# Fitting a nanobody to 4-carboxymuconolactone decarboxylase

The surface this nanobody covers is largely helical, with charged side chains set among small alanines and a few leucines. It belongs to the target, 4-carboxymuconolactone decarboxylase from Nocardioidaceae.

Target sequence: MSVLSDLESSDDPTVRQGLATRRAVLGEAYVRRTLEREAGPGDEQQHLLTGQVWGTLWNREALDRRSRSLVTIALLVAGGHGDELEAHVLGGLRNGLTAEEITEVAIHCGAYCGAPVGLAGMRRVKAALARAATTA

Starting nanobody: EVKLVESGGGLVQPGGSLRLSCAASGSSSPFKEMGWYRQTPGKQRDLVADIAINGFANYGDSVKGRFTISRDNTKNTVYLQMNSLKPEDTAVYYCYGVLDGIGTYWGQGTQVTVSS

Predicted starting complex, target first:
């Protein structure tokens, strides 16, 4: 049984709703690549994240999806989480962010978090934007 | 009740073209993502293409350059233009749609057969 199919069939409606939100924000290709794998020990974390992050946090109304993407990209630059940053760059484009807005976030982070952090984030942003341009 | 209905499948020769359509009904809000999977018997379904409400699209590696996904948001309809078809494109093609914060919905599938 795959992690993805376990989430789809979860008896927790917040988890099922969270999976739908995750698909809407990051796209089916990312969700499949990340979760279409055999379930095993430790995958309880995916149920927690899907419910808490995607089913709860991302459905709060004070920020729209576009704004949540901007905040999330900034946090991933600041934290040095390059793989997840690339996923959210592509997700940001899906949710109406422009390449210019996304690169501006990395510039902003360089000013507040230090130039090496911002430059490392910008390299990953540019890598993801390059991939989006070749698939578009 | 949310419902997705595929159409446009059929038999076509190698090198030919087909256009699939999928119309969604029963939803008051637009689908944030729509797309197509395909499945051959006994195998896992493969992502063919997906498209966000703003038109941002992704394609599976085996169909890039040959298939084009598009959508009409006013009709809640997604399309798949399939060109340069190959025998390995033979499958049941399933439409899906995502209602953000609610769920994912699937169509019944339409058969595409590429054979000489």
């Amino acid at each position: 049984m795959s992690v993805l199919s376990d989430l789809e069939s979860s008896d927790d409606p917040t988890v099922r709703q969270g999976l739908a939100t995750r698909r809407a924000v990051l796209g089916e290709a990312y969700v499949r690549r990340t979760l279409e794998r055999e379930a095993g020990p430790g995958d309880e974390q995916q149920h927690l994240l899907t419910g808490q992050v995607w089913g709860t946090l991302w459905n709060r109304e004070a920020l729209d999806r576009r704004s949540r993407s901007l905040v999330t990209i900034a946090l991933l630059v600041a934290g040095g989480h390059g793989d997840e940053l690339e996923a959210h760059v592509l997700g940001g484009l899906r949710n109406g962010l422009t390449a210019e807005e996304i690169t501006e976030v990395a510039i902003h982070c360089g000013a507040y978090c230090g130039a090496p952090v911002g430059l490392a984030g910008m390299r990953r942003v540019k890598a993801a934007l390059a991939r989006a341009a070749t698939t578009a | 009740e949310v419902k997705l209905v595929e159409s446009g499948g059929g038999l076509v020769q190698p090198g030919g073209s087909l256009r699939l359509s999928c119309a969604a009904s029963g939803s008051s809000s637009p689908f944030k993502e729509m797309g197509w999977y395909r499945q051959t018997p006994g195998k896992q379904r493969d992502l063919v293409a997906d498209i966000a409400i703003n038109g941002f699209a992704n394609y599976g590696d085996s169909v890039k350059g040959r298939f084009t996904i598009s959508r009409d948001n006013t009709k809640n309809t997604v399309y798949l233009q399939m060109n340069s078809l190959k025998p390995e494109d033979t499958a049941v093609y399933y439409c899906y749609g995502v209602l953000d914060g609610i769920g994912t919905y699937w169509g019944q599938g339409t058969q595409v057969t590429v054979s000489s």

The complexes are computer models, and every binding outcome is predicted from them rather than measured. Residues are numbered sequentially along each chain, without an antibody numbering scheme. Each mutant is made from, and compared with, the best design so far, called the template.

## 1. Y96N

Q: Does Y96N in CDR3 leave predicted binding better or worse than in the starting design?

A: Better. Tyr96 rests against the target's Glu28, which the smaller asparagine only grazes. Elsewhere, new hydrogen bonds reach the target's Gln17, Ala29 and Asn95, so removing the ring may let the binder settle differently. This mutant becomes the template.

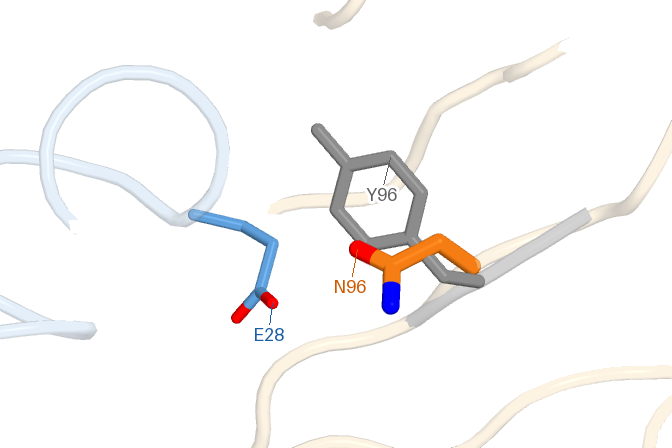
Y96N beside target Glu28, with the old binder laid onto the new pose, the old side chain gray, the new one orange and the target blue. Here and below, any dashes link polar atoms that lie close in one sampled model; the text goes by what most predictions agree on, which may be fewer bonds.

## 2. K32Q

Q: Is the CDR1 mutant K32Q predicted to bind worse than the template?

A: No, better. Glutamine keeps the contact with the target's Ala24 and trades a hydrogen bond to Asn95 for one to the Arg94 backbone. Shedding a positive charge may also suit this arginine-rich surface. The swap is kept.

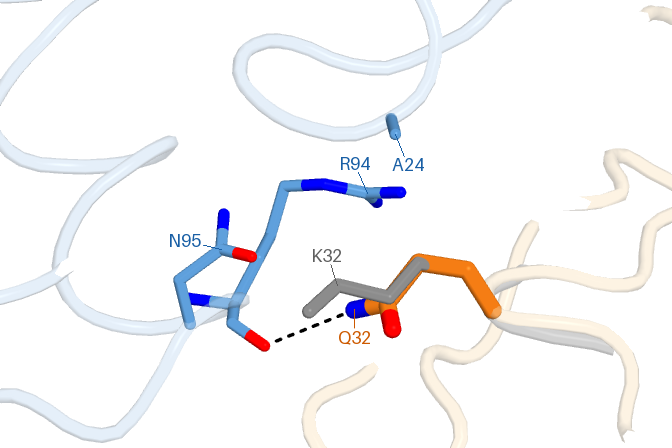
K32Q with target Ala24, Arg94 and Asn95.

## 3. Q32Y and N96Y

Q: Good or bad for predicted binding: Q32Y with N96Y?

A: Very bad. Tyr32 still touches the target's Ala24 but lacks the bond to the Arg94 backbone. The restored Tyr96 lies against target Glu28, while the binder's Tyr37 loses its bond to the Ala29 backbone. This mutant alone cannot apportion the blame.

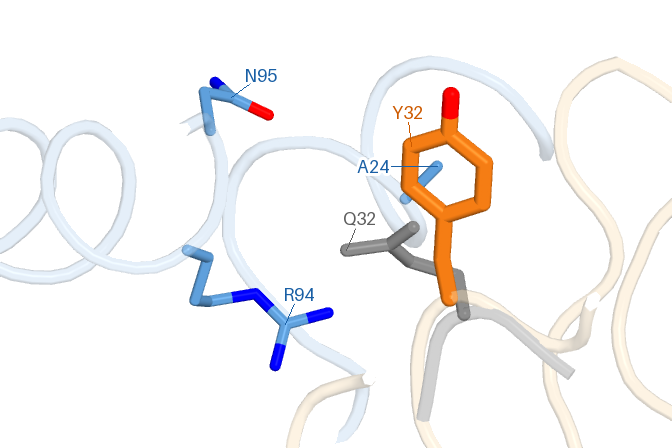
Q32Y with target Ala24, Arg94 and Asn95.

## 4. V98D

Q: Is modelled binding impaired by V98D in CDR3?

A: Yes, severely. Val98 sits against the target's Arg23 and Ala24. The mutant yields no reliable pose, so its contacts are unknown, but partly burying a charge in place of a nonpolar side chain is plausibly costly.

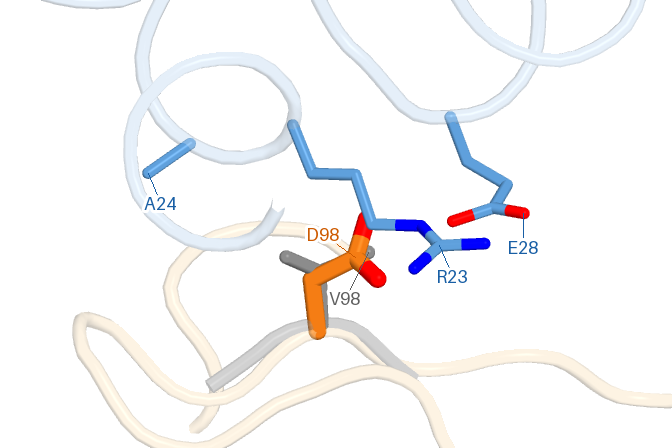
V98D laid onto the earlier design's pose, with target Arg23, Ala24 and Glu28.

## 5. F56M

Q: In what direction, if any, does F56M in CDR2 move predicted binding?

A: Downward. Phe56 lies across the target's Leu93, Arg94 and Ala132, and methionine keeps only the first two. The binder's Thr104 also stops resting on target Glu28. Methionine's flexibility may be a cost, though the contacts do not settle the cause.

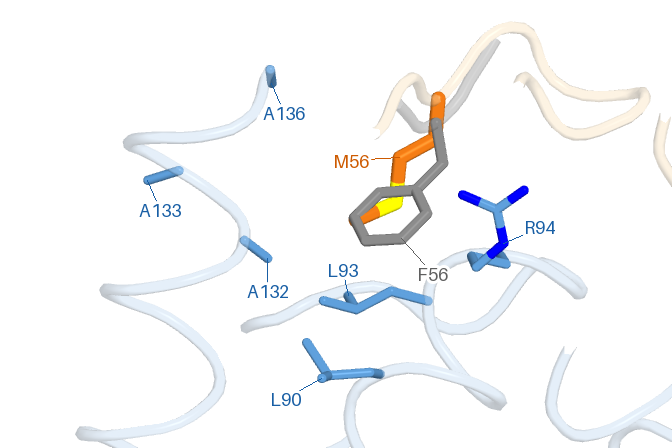
F56M with target Leu90, Leu93, Arg94 and Ala132.

## 6. F56I and V98I

Q: Does predicted binding survive F56I with V98I?

A: Yes, about intact. Ile56 touches only the target's Leu93, while Ile98 keeps Arg23 and exchanges Ala24 for Gly27 and Glu28. The binder's Asp50 loses its salt bridge to target Arg94. Gains and losses may cancel, and the template stays.

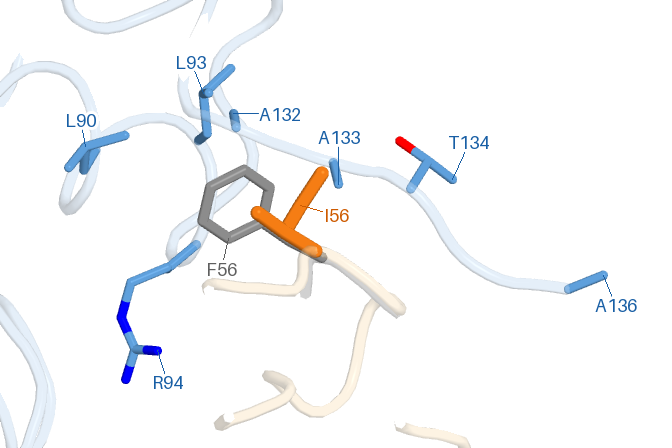
F56I with target Leu90, Leu93, Arg94 and Ala132.

## 7. Q32Y

Q: Does Q32Y alone leave computed binding better or worse?

A: Far worse. Tyrosine stays against the target's Ala24 but hydrogen-bonds to Asn95 instead of the Arg94 backbone, as lysine does. Both fare worse than glutamine, suggesting that the backbone bond matters, although the ring's bulk may also hurt.

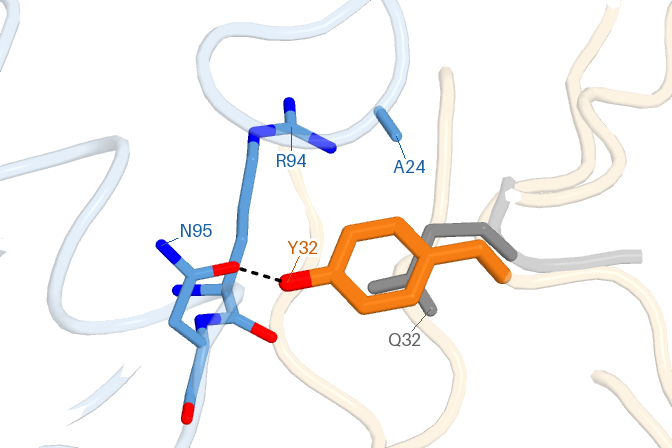
Q32Y beside target Ala24, Arg94 and Asn95.

## 8. A57V and D100G

Q: Is the mutant with A57V and D100G expected to bind worse than the template?

A: Yes, much worse. In CDR2, Val57 shifts a backbone hydrogen bond from the target's Ala133 to Thr135 and meets Ala136. In CDR3, Gly100 gives up the salt bridge to target Arg65 and most contact with Ala24. Either swap could be responsible.

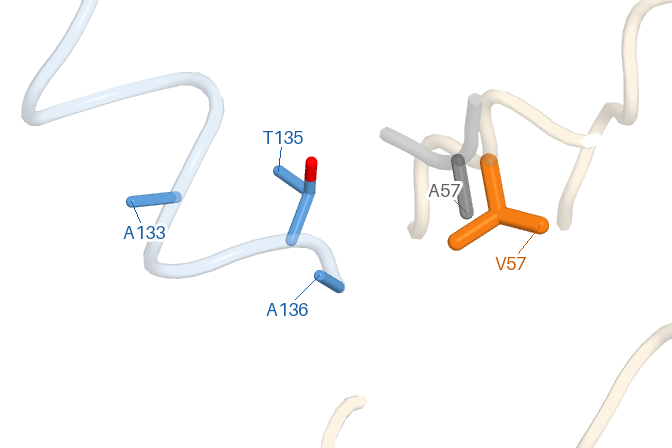
A57V with target Ala133, Thr135 and Ala136.

## 9. D50V

Q: Is D50V in CDR2 good or bad for predicted binding?

A: Very bad. Asp50 forms a salt bridge with the target's Arg94, which valine hardly reaches. The arginine's charged tip probably needs a polar partner here, and valine's side chain cannot accept a hydrogen bond.

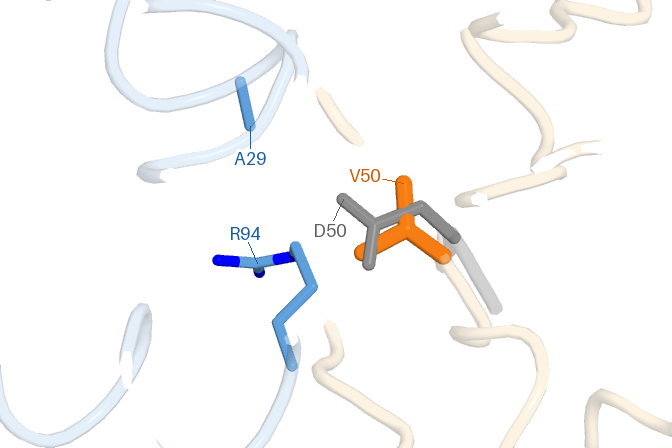
D50V with target Ala29 and Arg94.

## 10. A57I and N58L

Q: Do A57I and N58L together impair modelled binding?

A: Not at all; they enhance it. Ile57 keeps the backbone bond to the target's Ala133 and nestles against Ala133, Thr134 and Thr135. Where Asn58 has no lasting contact, Leu58 reaches target Leu90 and Arg131. Added nonpolar packing probably helps, though neither swap is tested alone. Both enter the template.

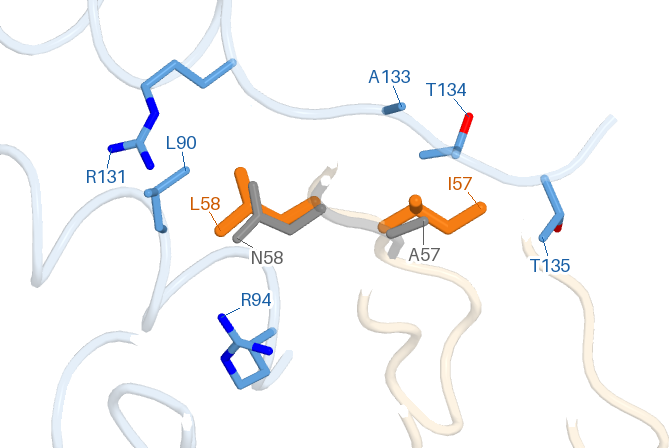
A57I and N58L with target Leu90, Arg131, Ala133, Thr134 and Thr135.

## 11. F56W and T104F

Q: Which way, if any, do F56W and T104F move predicted binding?

A: Sharply downward. Trp56 loses touch with the target's Leu90, and the binder's Gly55 and Ile57 lose their backbone bonds to Thr135 and Ala133. Phe104 gains target Glu8, Leu19 and Ala20 but forfeits threonine's hydrogen bond to Glu28. The new packing apparently cannot repay these losses.

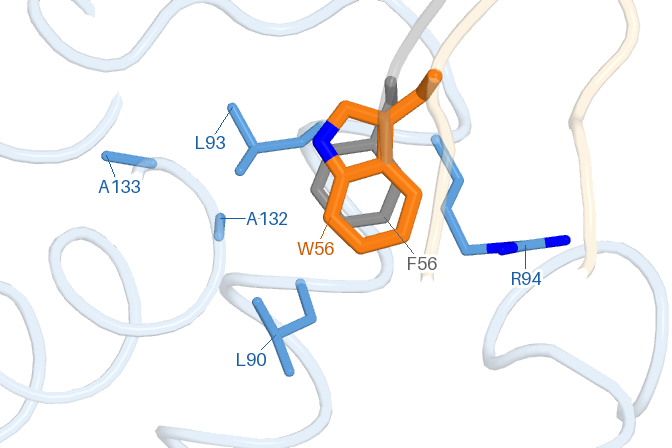
F56W with target Leu90, Leu93, Arg94 and Ala132.

## 12. T104Q

Q: Does computed binding come through T104Q in CDR3 intact?

A: No, it weakens. Glutamine touches the target's Arg23 and Glu28 as threonine does, but the hydrogen bond to Glu28 disappears. Threonine's short side chain seems to hold its donor where the glutamate can use it.

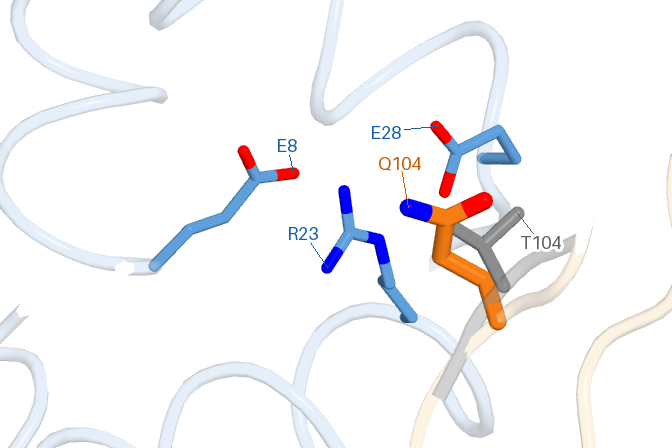
T104Q with target Glu8, Arg23 and Glu28.

## 13. A52Q

Q: Is predicted binding better or worse after A52Q in CDR2?

A: Worse. Alanine only brushes the target's Arg94, whereas glutamine presses against it. The extra contact does not explain the decline, though crowding is possible.

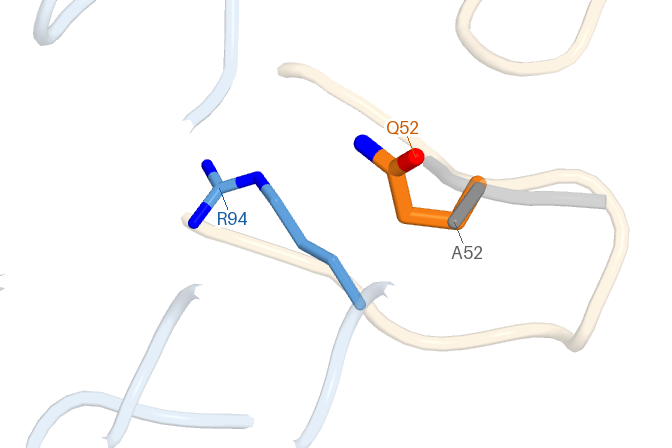
A52Q beside target Arg94.

## 14. E33D

Q: Is the CDR1 mutant E33D predicted to bind worse than the template?

A: No, about equally. The shorter aspartate loses a hydrogen bond to the target's Glu28 backbone, but leans on Arg94 and keeps the salt bridge to it. That charge pair may be the position's main contribution. The template retains Glu33.

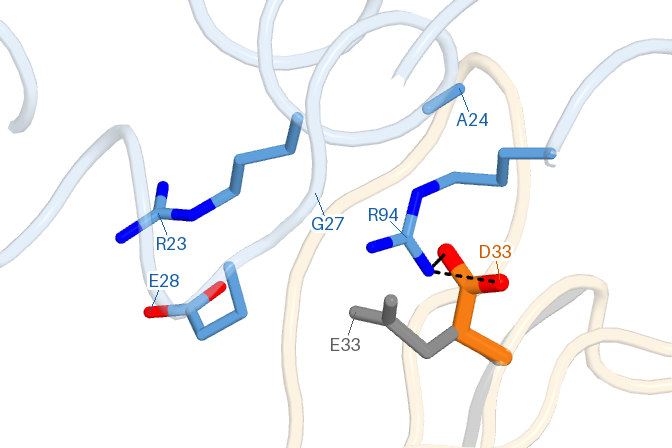
E33D with target Gly27, Glu28 and Arg94.

## 15. D100S

Q: Good or bad for modelled binding: D100S?

A: Bad. Serine replaces the salt bridge to the target's Arg65 with a hydrogen bond and no longer rests on Ala24. A neutral hydroxyl appears to be a poor substitute for the acid here.

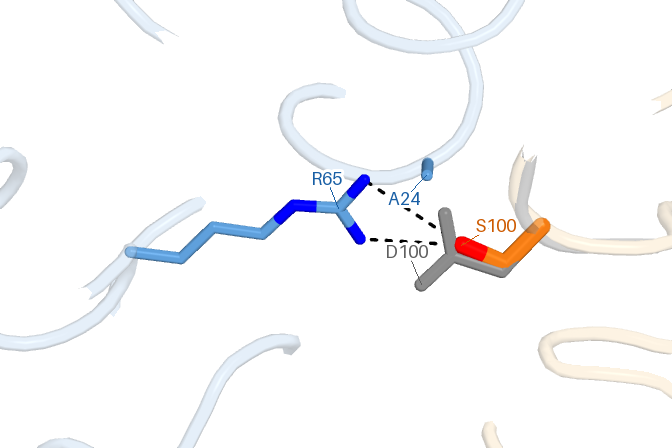
D100S with target Ala24 and Arg65.

## 16. F56L

Q: Is predicted binding impaired by F56L?

A: No, it is roughly preserved. Leucine holds the target's Leu93 and Arg94 while releasing Leu90 and Ala132, so the ring seems dispensable. Methionine keeps the same partners yet fares worse in an earlier template, which hints that shape matters. Phe56 stays.

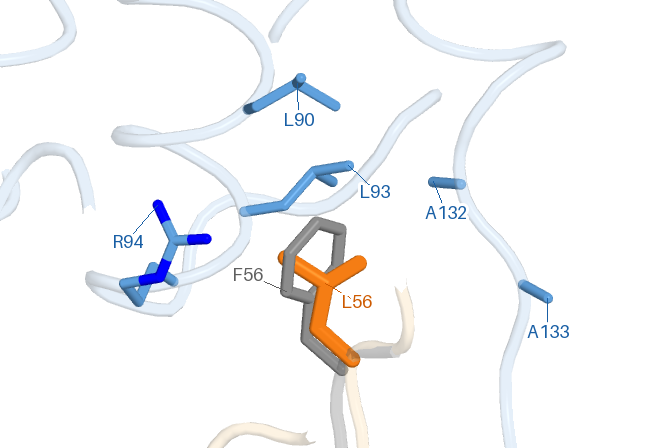
F56L with target Leu90, Leu93, Arg94 and Ala132.

## 17. D50Q

Q: In what direction, if any, does D50Q shift expected binding?

A: It stays about level. Glutamine hydrogen-bonds to the target's Arg94 in place of the salt bridge. Set beside D50V, this suggests that a polar partner matters more here than a full charge. The swap is not kept.

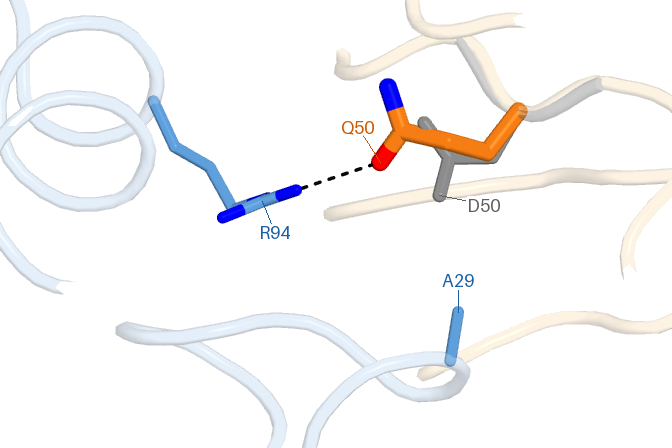
D50Q with target Ala29 and Arg94.

## 18. G55R

Q: Does predicted binding survive G55R in CDR2?

A: Yes, essentially intact. Glycine's backbone bond to the target's Thr135 goes, arginine finds no stable partner, and the binder's Ile57 leaves target Thr134. These contacts near the target's C-terminus seem to contribute little. The template is unchanged.

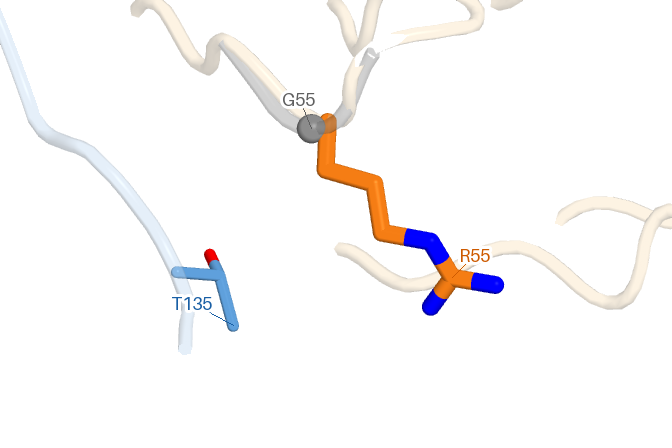
G55R beside target Thr135.

## What this target wants

The best design overall is mutant 10, carrying K32Q, A57I, N58L and Y96N. It is predicted to bind far better than the starting nanobody, and its interface is modelled with confidence.

Final sequence: EVKLVESGGGLVQPGGSLRLSCAASGSSSPFQEMGWYRQTPGKQRDLVADIAINGFILYGDSVKGRFTISRDNTKNTVYLQMNSLKPEDTAVYYCNGVLDGIGTYWGQGTQVTVSS

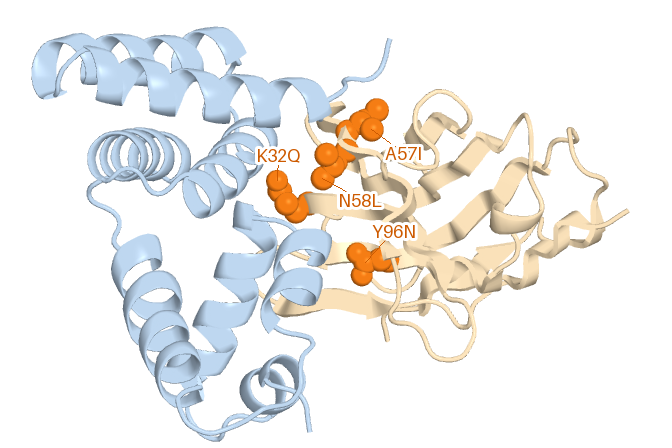
The final complex, with the target pale blue, the binder pale orange and the side chains that differ from the start as orange spheres.

The predictions favor polar partners for the target's charged side chains. Target Arg94 is best met by an acid at binder position 33 and aspartate or glutamine at 50. The binder's Asp100 suits target Arg65, and its Thr104 suits target Glu28. Asparagine is preferred to tyrosine at 96, and glutamine to lysine or tyrosine at 32, although Gln32 is not among the final model's contacts.

They also favor moderately sized nonpolar side chains: phenylalanine or leucine at 56 against target Leu93 and Arg94, the Ile57 and Leu58 pair against Leu90 and the C-terminal stretch, and Val98 against Arg23.

The swaps they discourage are tyrosine at 32, valine at 50, glutamine at 52 or 104, methionine at 56, aspartate at 98, serine at 100, and tryptophan at 56 combined with phenylalanine at 104.